# Sequence changes at the interface between a nanobody and an Enterobacterales peptidase

## The covered surface

The surface covered by the binder is a patch of short strands, connecting loops and the edge of a helix on a peptidase from Enterobacterales, whose sequence here may represent a single domain. The binder is a nanobody, and both chains are numbered sequentially.

Target sequence: MPFRTVIKWLHRLTTLALLIMVIGFAWLNHQPNPRESDKLLRTYKISNSVWLYMTANDQGGATVPTIYRYYLSHALKGKDADIVQQLSTKSPVLEGTGSISEARINEKGEVAITYSGKVFSLHENVSDLRFTIKP

Starting binder: QVQLVESGGGLVQAGGSLRLSCAASGFTHEPVAAAWYRQAPGKEREWVAAIIYDSSSTKYADSVKGRFTISRDNAKNTVYLQMNSLKPEDTAVYYCYVLSLRSYWGQGTQVTVSA

Modelled complex:
Amino acid sequence: MPFRTVIKWLHRLTTLALLIMVIGFAWLNHQPNPRESDKLLRTYKISNSVWLYMTANDQGGATVPTIYRYYLSHALKGKDADIVQQLSTKSPVLEGTGSISEARINEKGEVAITYSGKVFSLHENVSDLRFTIKP
Amino acid sequence: QVQLVESGGGLVQAGGSLRLSCAASGFTHEPVAAAWYRQAPGKEREWVAAIIYDSSSTKYADSVKGRFTISRDNAKNTVYLQMNSLKPEDTAVYYCYVLSLRSYWGQGTQVTVSA
């Protein structure tokens, strides 16, 4: 084969291989948000326009502990899966293994939440919410 | 950007009246509750009155019941505190509080009631 023809094929093959690696790398880095597969377990109406949504990880098996995430949001529309998709891009206000017994606006105009169980994380502005945590 | 602009404070003699206003703007979600708090020198901030928008329910601290009235103008996104029969012990910085998806606070307005 002439030298110029070999160089053209080496260049084409190298370019194709690099393009495939770039496409493959981009595809692998485009990972779905793990919370997109979470289940919507419960909703709490705080007011007509302020809602608390409870989700659980979809990794529920005998060996994987259930983690609950609680989101404060406006009323979300759609099927449960559509709601979970919308929540997956938001920061939850509370993550834990426990449950909420009460979520309402108290007489002082504050969001009051009564929670029982282990807490993994709370919203940074806890002073914006009145939490009562019971053992 | 959410903004709360308080006005209507000032100096008044005991027995007089003032009306505080809190103009709210920049909300992406409509407010669902509002309240007034006050802080006297050397004291902790205390709750004064609240209004829950969905039920139109109003609540007051015992020290101001019958003298103060909280109200709102939904069209103007403004919350009011009508303060009647003012006493020297009502002297404080009054703060507007508005709840939407999170809590917002105003900068405060001084109310001074002279004997």
């Amino acid at each position: 084969m002439p030298f110029r023809t070999v160089i053209k094929w080496l260049h084409r093959l190298t370019t194709l291989a690099l393009l495939i690696m770039v496409i493959g790398f981009a595809w692998l880095n485009h990972q779905p948000n793990p919370r997109e597969s979470d289940k919507l377990l419960r909703t709490y109406k705080i007011s007509n326009s302020v809602w608390l949504y409870m989700t659980a990880n979809d990794q529920g098996g005998a060996t994987v502990p259930t983690i609950y995430r609680y989101y404060l949001s406006h009323a979300l529309k759609g099927k449960d899966a559509d709601i979970v998709q919308q929540l997956s891009t938001k920061s939850p206000v509370l993550e834990g293994t426990g449950s909420i017994s009460e979520a309402r606006i108290n007489e002082k105009g504050e969001v009051a939440i009564t929670y029982s169980g282990k807490v993994f994380s709370l919203h940074e502005n806890v002073s914006d919410l009145r939490f009562t945590i019971k053992p | 950007q959410v903004q709360l602009v308080e006005s209507g404070g000032g100096l008044v003699q005991a027995g007089g009246s003032l009306r505080l206003s809190c103009a709210a703007s920049g909300f992406t979600h409509e407010p669902v509750a509002a309240a007034w708090y006050r802080q006297a020198p050397g004291k902790e901030r205390e709750w004064v009155a609240a209004i829950i928008y969905d039920s139109s329910s109003t609540k007051y601290a015992d020290s101001v019941k019958g003298r103060f009235t909280i109200s709102r103008d939904n069209a103007k996104n403004t919350v009011y505190l009508q303060m009647n029969s003012l006493k020297p012990e009502d002297t404080a910085v009054y703060y507007c509080y508005v709840l939407s998806l999170r809590s917002y606070w105003g900068q405060g307005t001084q109310v001074t009631v002279s004997a």

All structures and the effects of all edits are inferred from computational predictions, not measured.

Initially, binder Val32, Leu99 and Leu101 cover target Val50, Ile105 and Val111, while binder Ala33, Trp47, Ala50 and Lys59 line the target's Glu107–Gly109 loop. Each variant is built on and compared with the template, the best design up to that point.

## CDR3 and the rim of the site

As far as binding the target goes, Y97A with R102Y is predicted to be neutral. Binder Tyr97 rests against target Gly109 and hydrogen-bonds to its backbone, whereas alanine makes no lasting contact. Binder Arg102 only grazes target Asp128, and the tyrosine replacing it lies against target Asn125. The changes may offset each other or may both matter little. The template is unchanged.

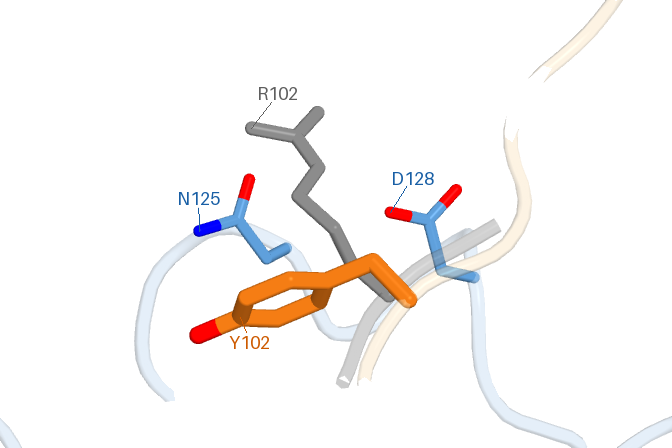
R102Y is shown with the old side chain in gray, the new one in orange, and target Asn125 and Asp128 in blue. Here and below, any dashes link polar atoms that lie close in one sampled model; the text goes by what most predictions agree on, which may be fewer bonds.

For the D54E, L99K variant, the prediction is better binding. Binder Glu54, one methylene longer than aspartate, keeps the hydrogen bond to the backbone of target Asn48 and adds one to its side chain. Binder Lys99 gives up leucine's contact with target Ile105, but still lies against Val111 and reaches the Asp128 backbone, as suits a hydrocarbon stem ending in an amine. The new bonds may outweigh those lost from binder Tyr37 and Tyr97 to target Glu110 and Gly109. Both edits enter the template.

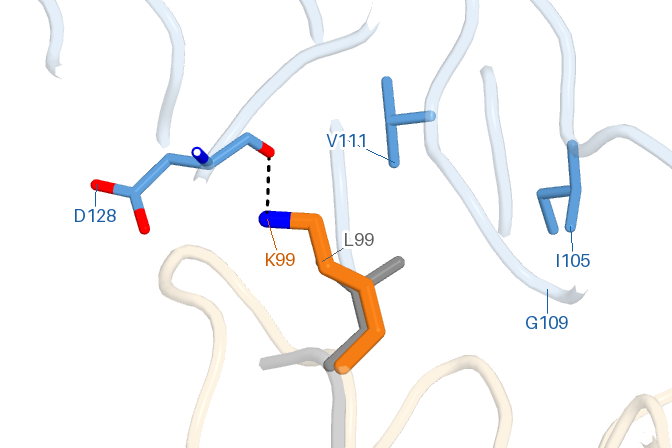
L99K is shown with target Ile105, Gly109, Val111 and Asp128.

The E30Q, Y97A variant roughly keeps its predicted affinity. Binder residue 30 bonds to target Ser49 through its own backbone, which glutamine does just as glutamate does. Binder Tyr97 now only brushes target Gly109 and Glu110, so removing its ring probably costs little. Neither edit is retained.

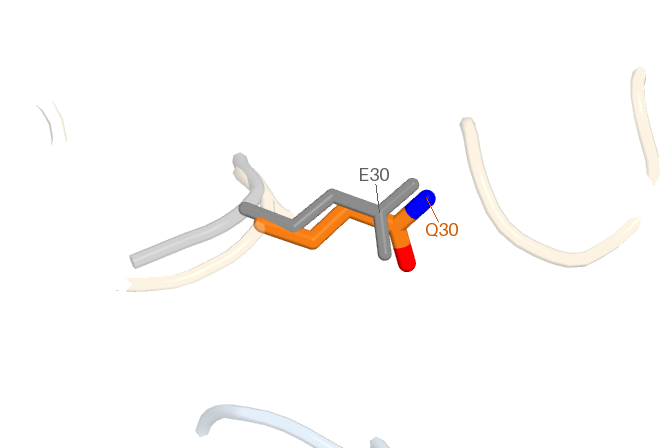
E30Q is shown, with no target residue near enough to be drawn.

## Around the target's Ser49 and Gly109 loops

In terms of modelled binding, A50L with L101V is strongly detrimental. In the template, binder Ala50 sits against target Lys108, and binder Leu101 spans target Val50, Leu72, Ser73 and His74. The variant cannot be placed reliably on the target, so its contacts are unknown. Leucine may crowd the lysine, or the shorter, branched valine may fit its patch poorly. The template stands.

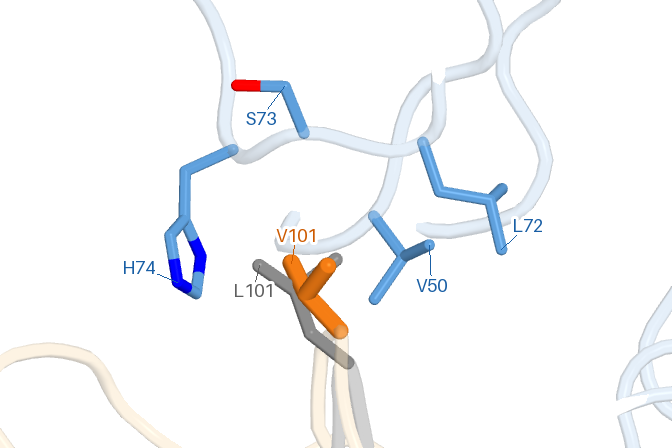
L101V is shown with target Val50, Leu72, Ser73 and His74.

The E30L, K99N variant is expected to bind worse. Binder Leu30 loses the backbone hydrogen bond to target Ser49. Binder Asn99 bonds to the backbone of target Gly109 but abandons Val111 and Asp128, plausibly because it is shorter than lysine and offers less nonpolar surface. Either edit could be responsible, and both are dropped.

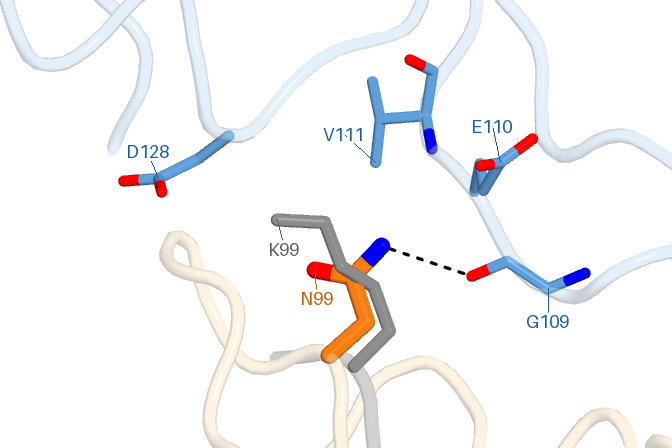
K99N is shown with target Gly109, Glu110, Val111 and Asp128.

The E30Y, P31Y variant loses much of its predicted affinity. Binder Glu30 and Pro31 lie beside target Ser49, the first bonded through its backbone and the second hardly in contact. No dependable arrangement emerges for the variant. Adjacent aromatic rings, or the loss of proline's backbone constraint, may reshape CDR1. The template is kept.

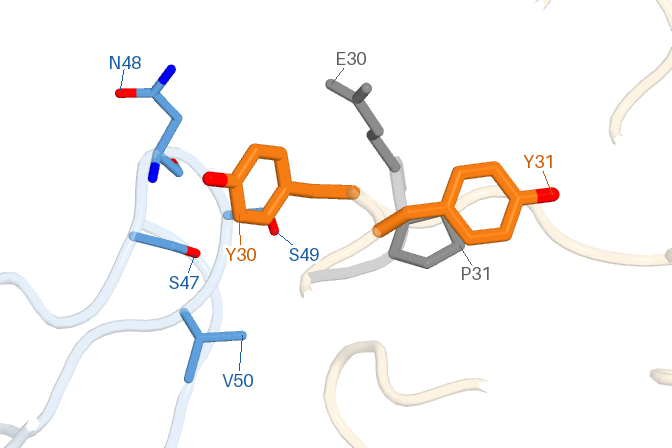
E30Y and P31Y are laid onto the template's pose, beside target Ser47, Asn48, Ser49 and Val50.

With respect to target binding, A33S with Y97R is computed to be beneficial. Binder Ser33 preserves alanine's close fit against target Gly109 and adds a hydrogen bond to its backbone. Binder Arg97 replaces a loosely engaged ring and bonds to the backbones of target Lys108 and Gly109. Both side chains can donate hydrogen bonds, which probably suits the exposed carbonyls of this loop. The pair is carried forward.

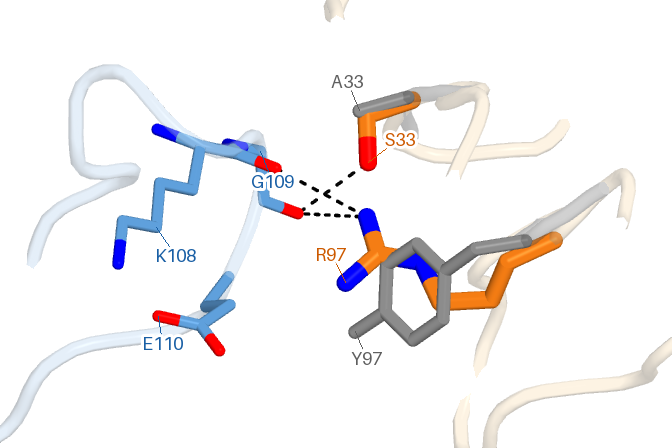
Y97R and A33S are shown with target Lys108, Gly109 and Glu110.

## CDR3 between target His74 and Asp128

For K99W with L101N, the prediction is weaker binding. Binder Trp99 retains the bond to the backbone of target Asp128 and spreads over Gly109, Glu110 and Val111. Binder Asn101, however, only skims target Leu72, leaving the patch that leucine covers, and binder Arg97 loses its bond to target Gly109. A polar amide is probably a poor substitute for leucine here, although the tryptophan may share the blame. Neither edit is kept.

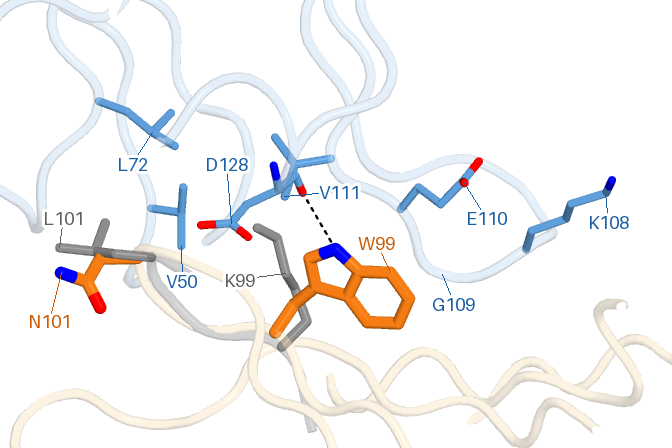
K99W and L101N are shown with target Val50, Leu72, Lys108, Gly109, Glu110, Val111 and Asp128.

The L101R, R102G variant suffers a large loss of computed affinity. It puts a charge where binder Leu101 meets target Val50 and Leu72, and a flexible glycine where binder Arg102 lightly touches target Asp128. Either could unsettle CDR3, but there is no trustworthy model of the complex to show how. The template remains.

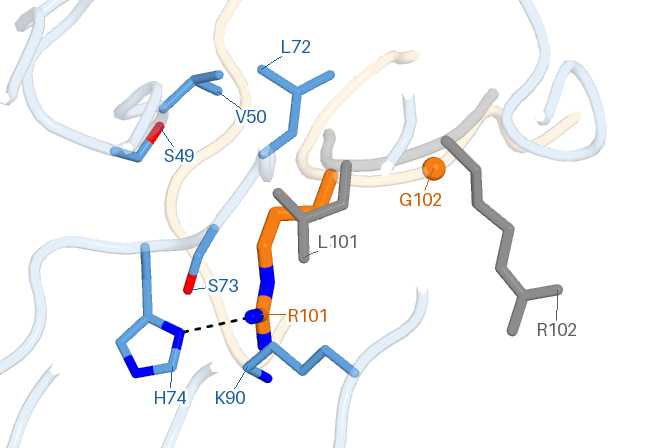
L101R and R102G are shown with target Ser49, Val50, Leu72, Ser73, His74 and Lys90.

As far as predicted binding goes, S100Y with R102K is neutral. Binder Tyr100 settles against target Ser49 and Val50, where serine makes little contact, while binder Lys102 is as marginal to target Asp128 as the arginine. The added packing may be offset at target His74, which loses its hydrogen bond with binder His29 and its contact with binder Leu101. The edits are not adopted.

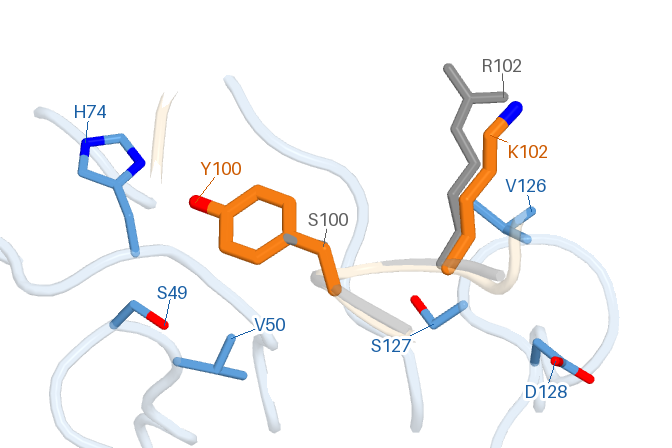
S100Y and R102K are shown with target Ser49, Val50, His74, Val126, Ser127 and Asp128.

## The target's His74 patch and Glu107–Gly109 loop

The H29L, A50W variant is predicted to bind far worse. Binder His29 both touches and hydrogen-bonds to target His74, and a leucine side chain cannot form that bond. Tryptophan also needs much more room than binder Ala50 occupies beside target Lys108. These explanations are tentative because the variant's placement is uncertain. The template is unchanged.

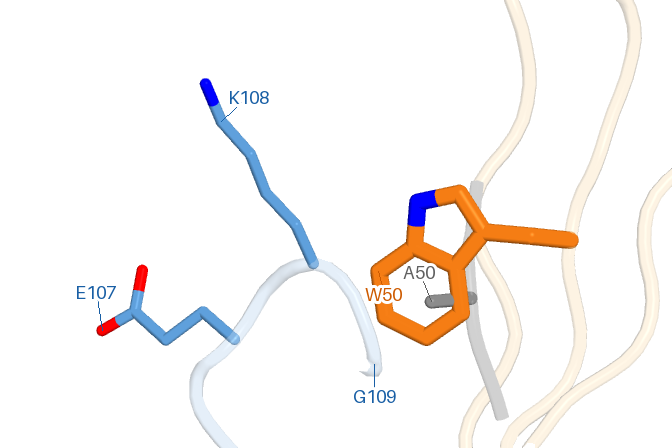
A50W is shown with target Glu107, Lys108 and Gly109.

The R97W, L101R variant loses a great deal of modelled affinity. Binder Trp97 lies on target Gly109 and Glu110 without arginine's hydrogen bonds to the loop backbone. Of leucine's partners, binder Arg101 retains only target Ser73, and it brings its positive charge near target Lys90. Lost bonds, lost nonpolar contact and repulsion may all contribute. Both edits are discarded.

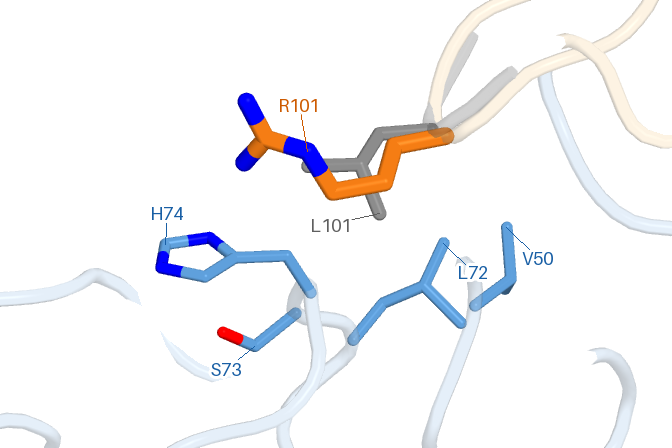
L101R is shown with target Val50, Leu72, Ser73 and His74.

For target binding, P31R with S33Y is predicted to be detrimental. Binder Arg31 finds no stable partner, whereas proline grazes target Ser49. Binder Tyr33 keeps serine's bond to target Gly109, adds one to the Glu107 backbone and lies along the loop. Elsewhere, binder Val32 and Ala50 part from target Val50 and Lys108, and binder His29 loses its bond to target His74. The larger ring may gain its contacts at its neighbours' expense, or the proline may be needed to shape CDR1. The template stands.

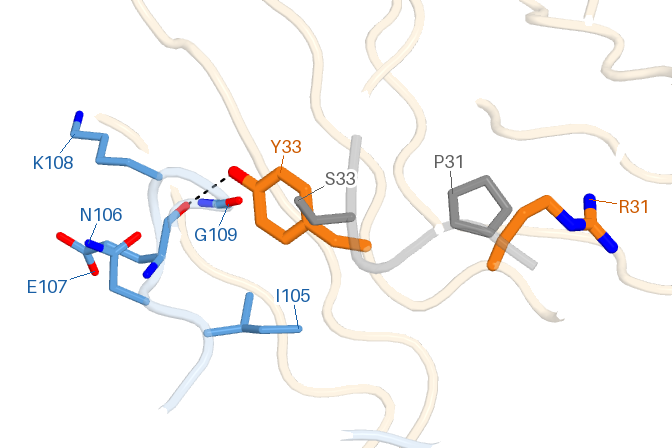
S33Y and P31R are shown with target Ile105, Asn106, Glu107, Lys108 and Gly109.

For the S33K, L101M variant, much weaker binding is expected. Lysine is far longer than binder Ser33, which sits directly against target Gly109. Methionine preserves the nonpolar character of binder Leu101 near target Val50 and Leu72, but not its branched shape. With no reliable complex, the contacts cannot explain the result, and neither edit is retained.

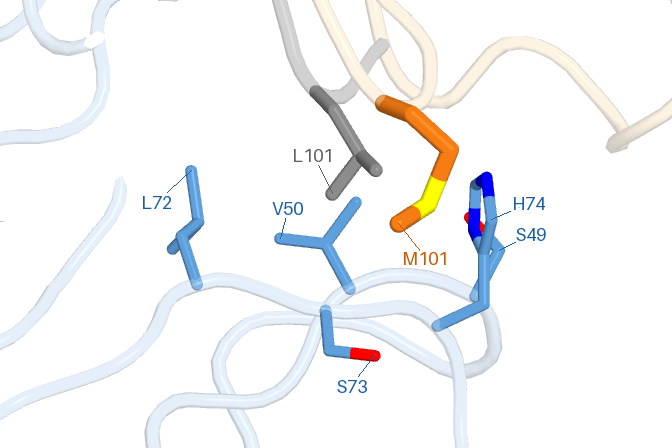
L101M is laid onto the template's pose, beside target Ser49, Val50, Leu72, Ser73 and His74.

The S33R, L101P variant shows a steep fall in predicted affinity. Its position on the target is unresolved. Arginine may be too bulky for the serine's place at target Gly109, while proline restricts the CDR3 backbone and lacks leucine's reach toward target Val50 and His74. The template is kept.

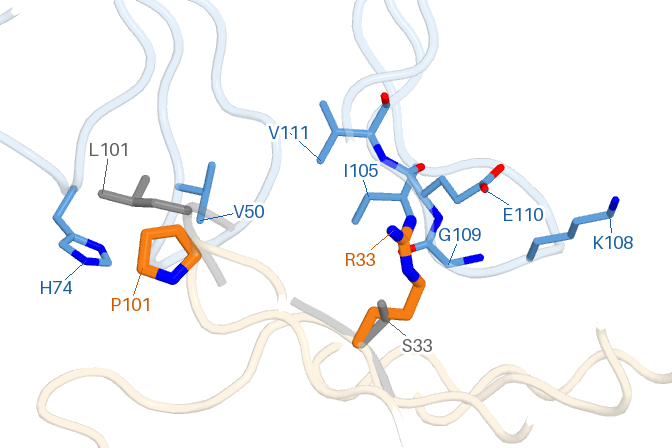
S33R and L101P are laid onto the template's pose, beside target Val50, His74, Ile105, Lys108, Gly109, Glu110 and Val111.

## The target's Val111 strand and its surroundings

In terms of computed binding, A35L with K99V is beneficial. Binder Ala35 scarcely reaches target Lys108, whereas leucine rests on Gly109. Binder Val99 gives up lysine's bond to the target Asp128 backbone but stays against Val111. Binder Val32 also gains contact with target Ser47 and Val111, and binder Tyr37 recovers its bond to target Glu110. A closer nonpolar fit may outweigh the loop contacts lost by binder Ser33, Ala50 and Arg97. Both edits join the template.

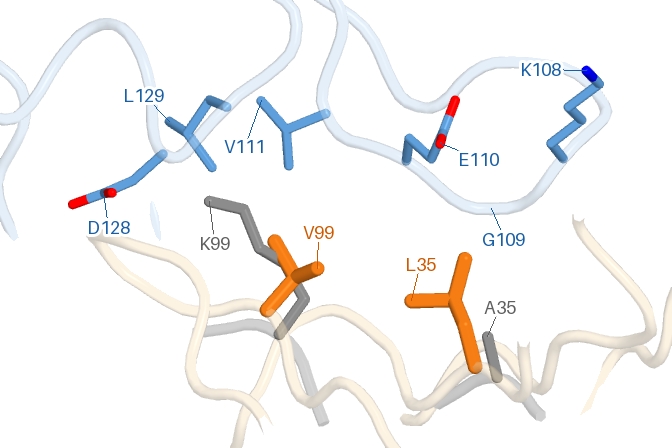
K99V and A35L are shown with target Lys108, Gly109, Glu110, Val111, Asp128 and Leu129.

The H29F, V32I variant is modelled as binding worse. Binder Phe29 still touches target His74 but cannot supply histidine's hydrogen bond. Binder Ile32 keeps target Val50, Ile105 and Val111 while losing Ser47, and binder Val99 comes away from target Val111. The missing bond or crowding by the extra methyl group could account for the decline. Neither edit is carried forward.

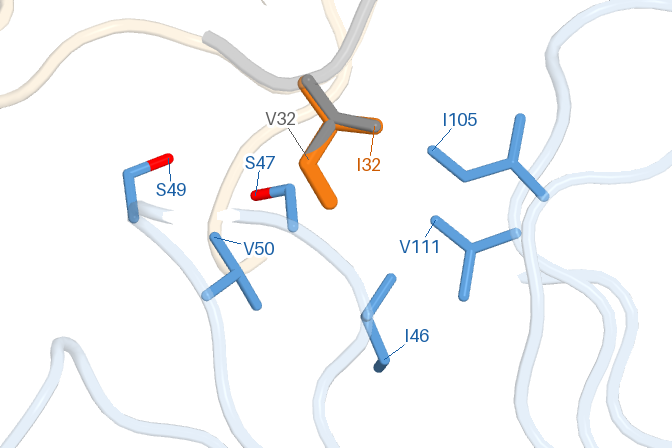
V32I is shown with target Ile46, Ser47, Ser49, Val50, Ile105 and Val111.

The S33Q, R102K variant loses much of its computed affinity. Binder Gln33 maintains the bond to the target Gly109 backbone, but the nanobody shifts. In this template binder Arg102 forms a salt bridge with target Asp128, which lysine hardly reaches. Binder Arg97 takes over that bridge, while binder Val32 leaves target Val111, and binder Tyr37 and Trp47 lose their bonds to target Glu110 and Lys108. The earlier neutral variant containing R102K had no such bridge to lose, so either edit may matter here. The template is unchanged.

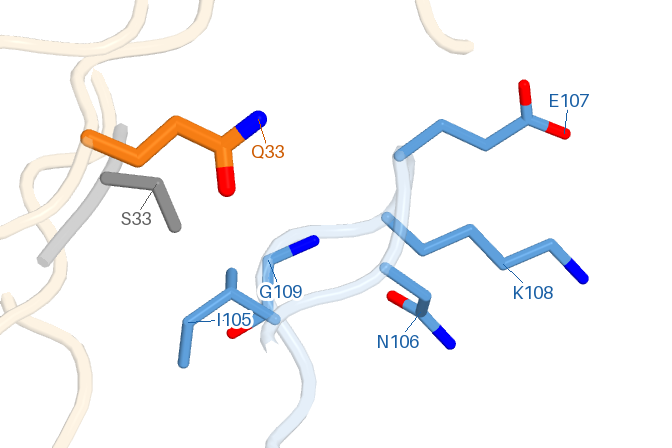
S33Q is shown with target Ile105, Asn106, Glu107, Lys108 and Gly109.

## The interface as a whole

The best design carries A33S, A35L, D54E, Y97R and L99V, the last by way of lysine. Its interface is modelled with confidence, and it is predicted to bind far better than the starting nanobody.

Final binder: QVQLVESGGGLVQAGGSLRLSCAASGFTHEPVSALWYRQAPGKEREWVAAIIYESSSTKYADSVKGRFTISRDNAKNTVYLQMNSLKPEDTAVYYCRVVSLRSYWGQGTQVTVSA

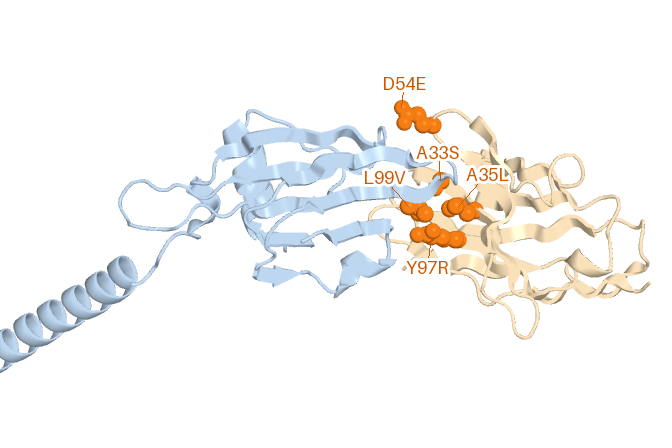
The final complex is shown with the target in pale blue, the binder in pale orange, and side chains that differ from the start as orange spheres.

Because the edits come in pairs, preferences at single positions are inferences. The predictions favor a compact nonpolar centre, with binder Val32 and Val99 over the surface formed by target Val50, Ile105 and Val111, and binder Leu35 on target Gly109. They also favor binder Leu101 against target Val50 and Leu72–His74, since every variant replacing it fares worse.

Around this centre, the predictions favor polar side chains that reach specific partners: binder Ser33 to the target Gly109 backbone, binder His29 to target His74, binder Glu54 to target Asn48, and binder Tyr37 to target Glu110. Binder Arg97 and Arg102 complement the acidic target residues Glu110 and Asp128.

On the same evidence, the binder edits to avoid are large side chains at positions 33 and 50, polar or charged residues at 101, and replacement of His29 or Pro31. Added aromatic bulk brings no predicted gain in these variants, even where it makes new contacts.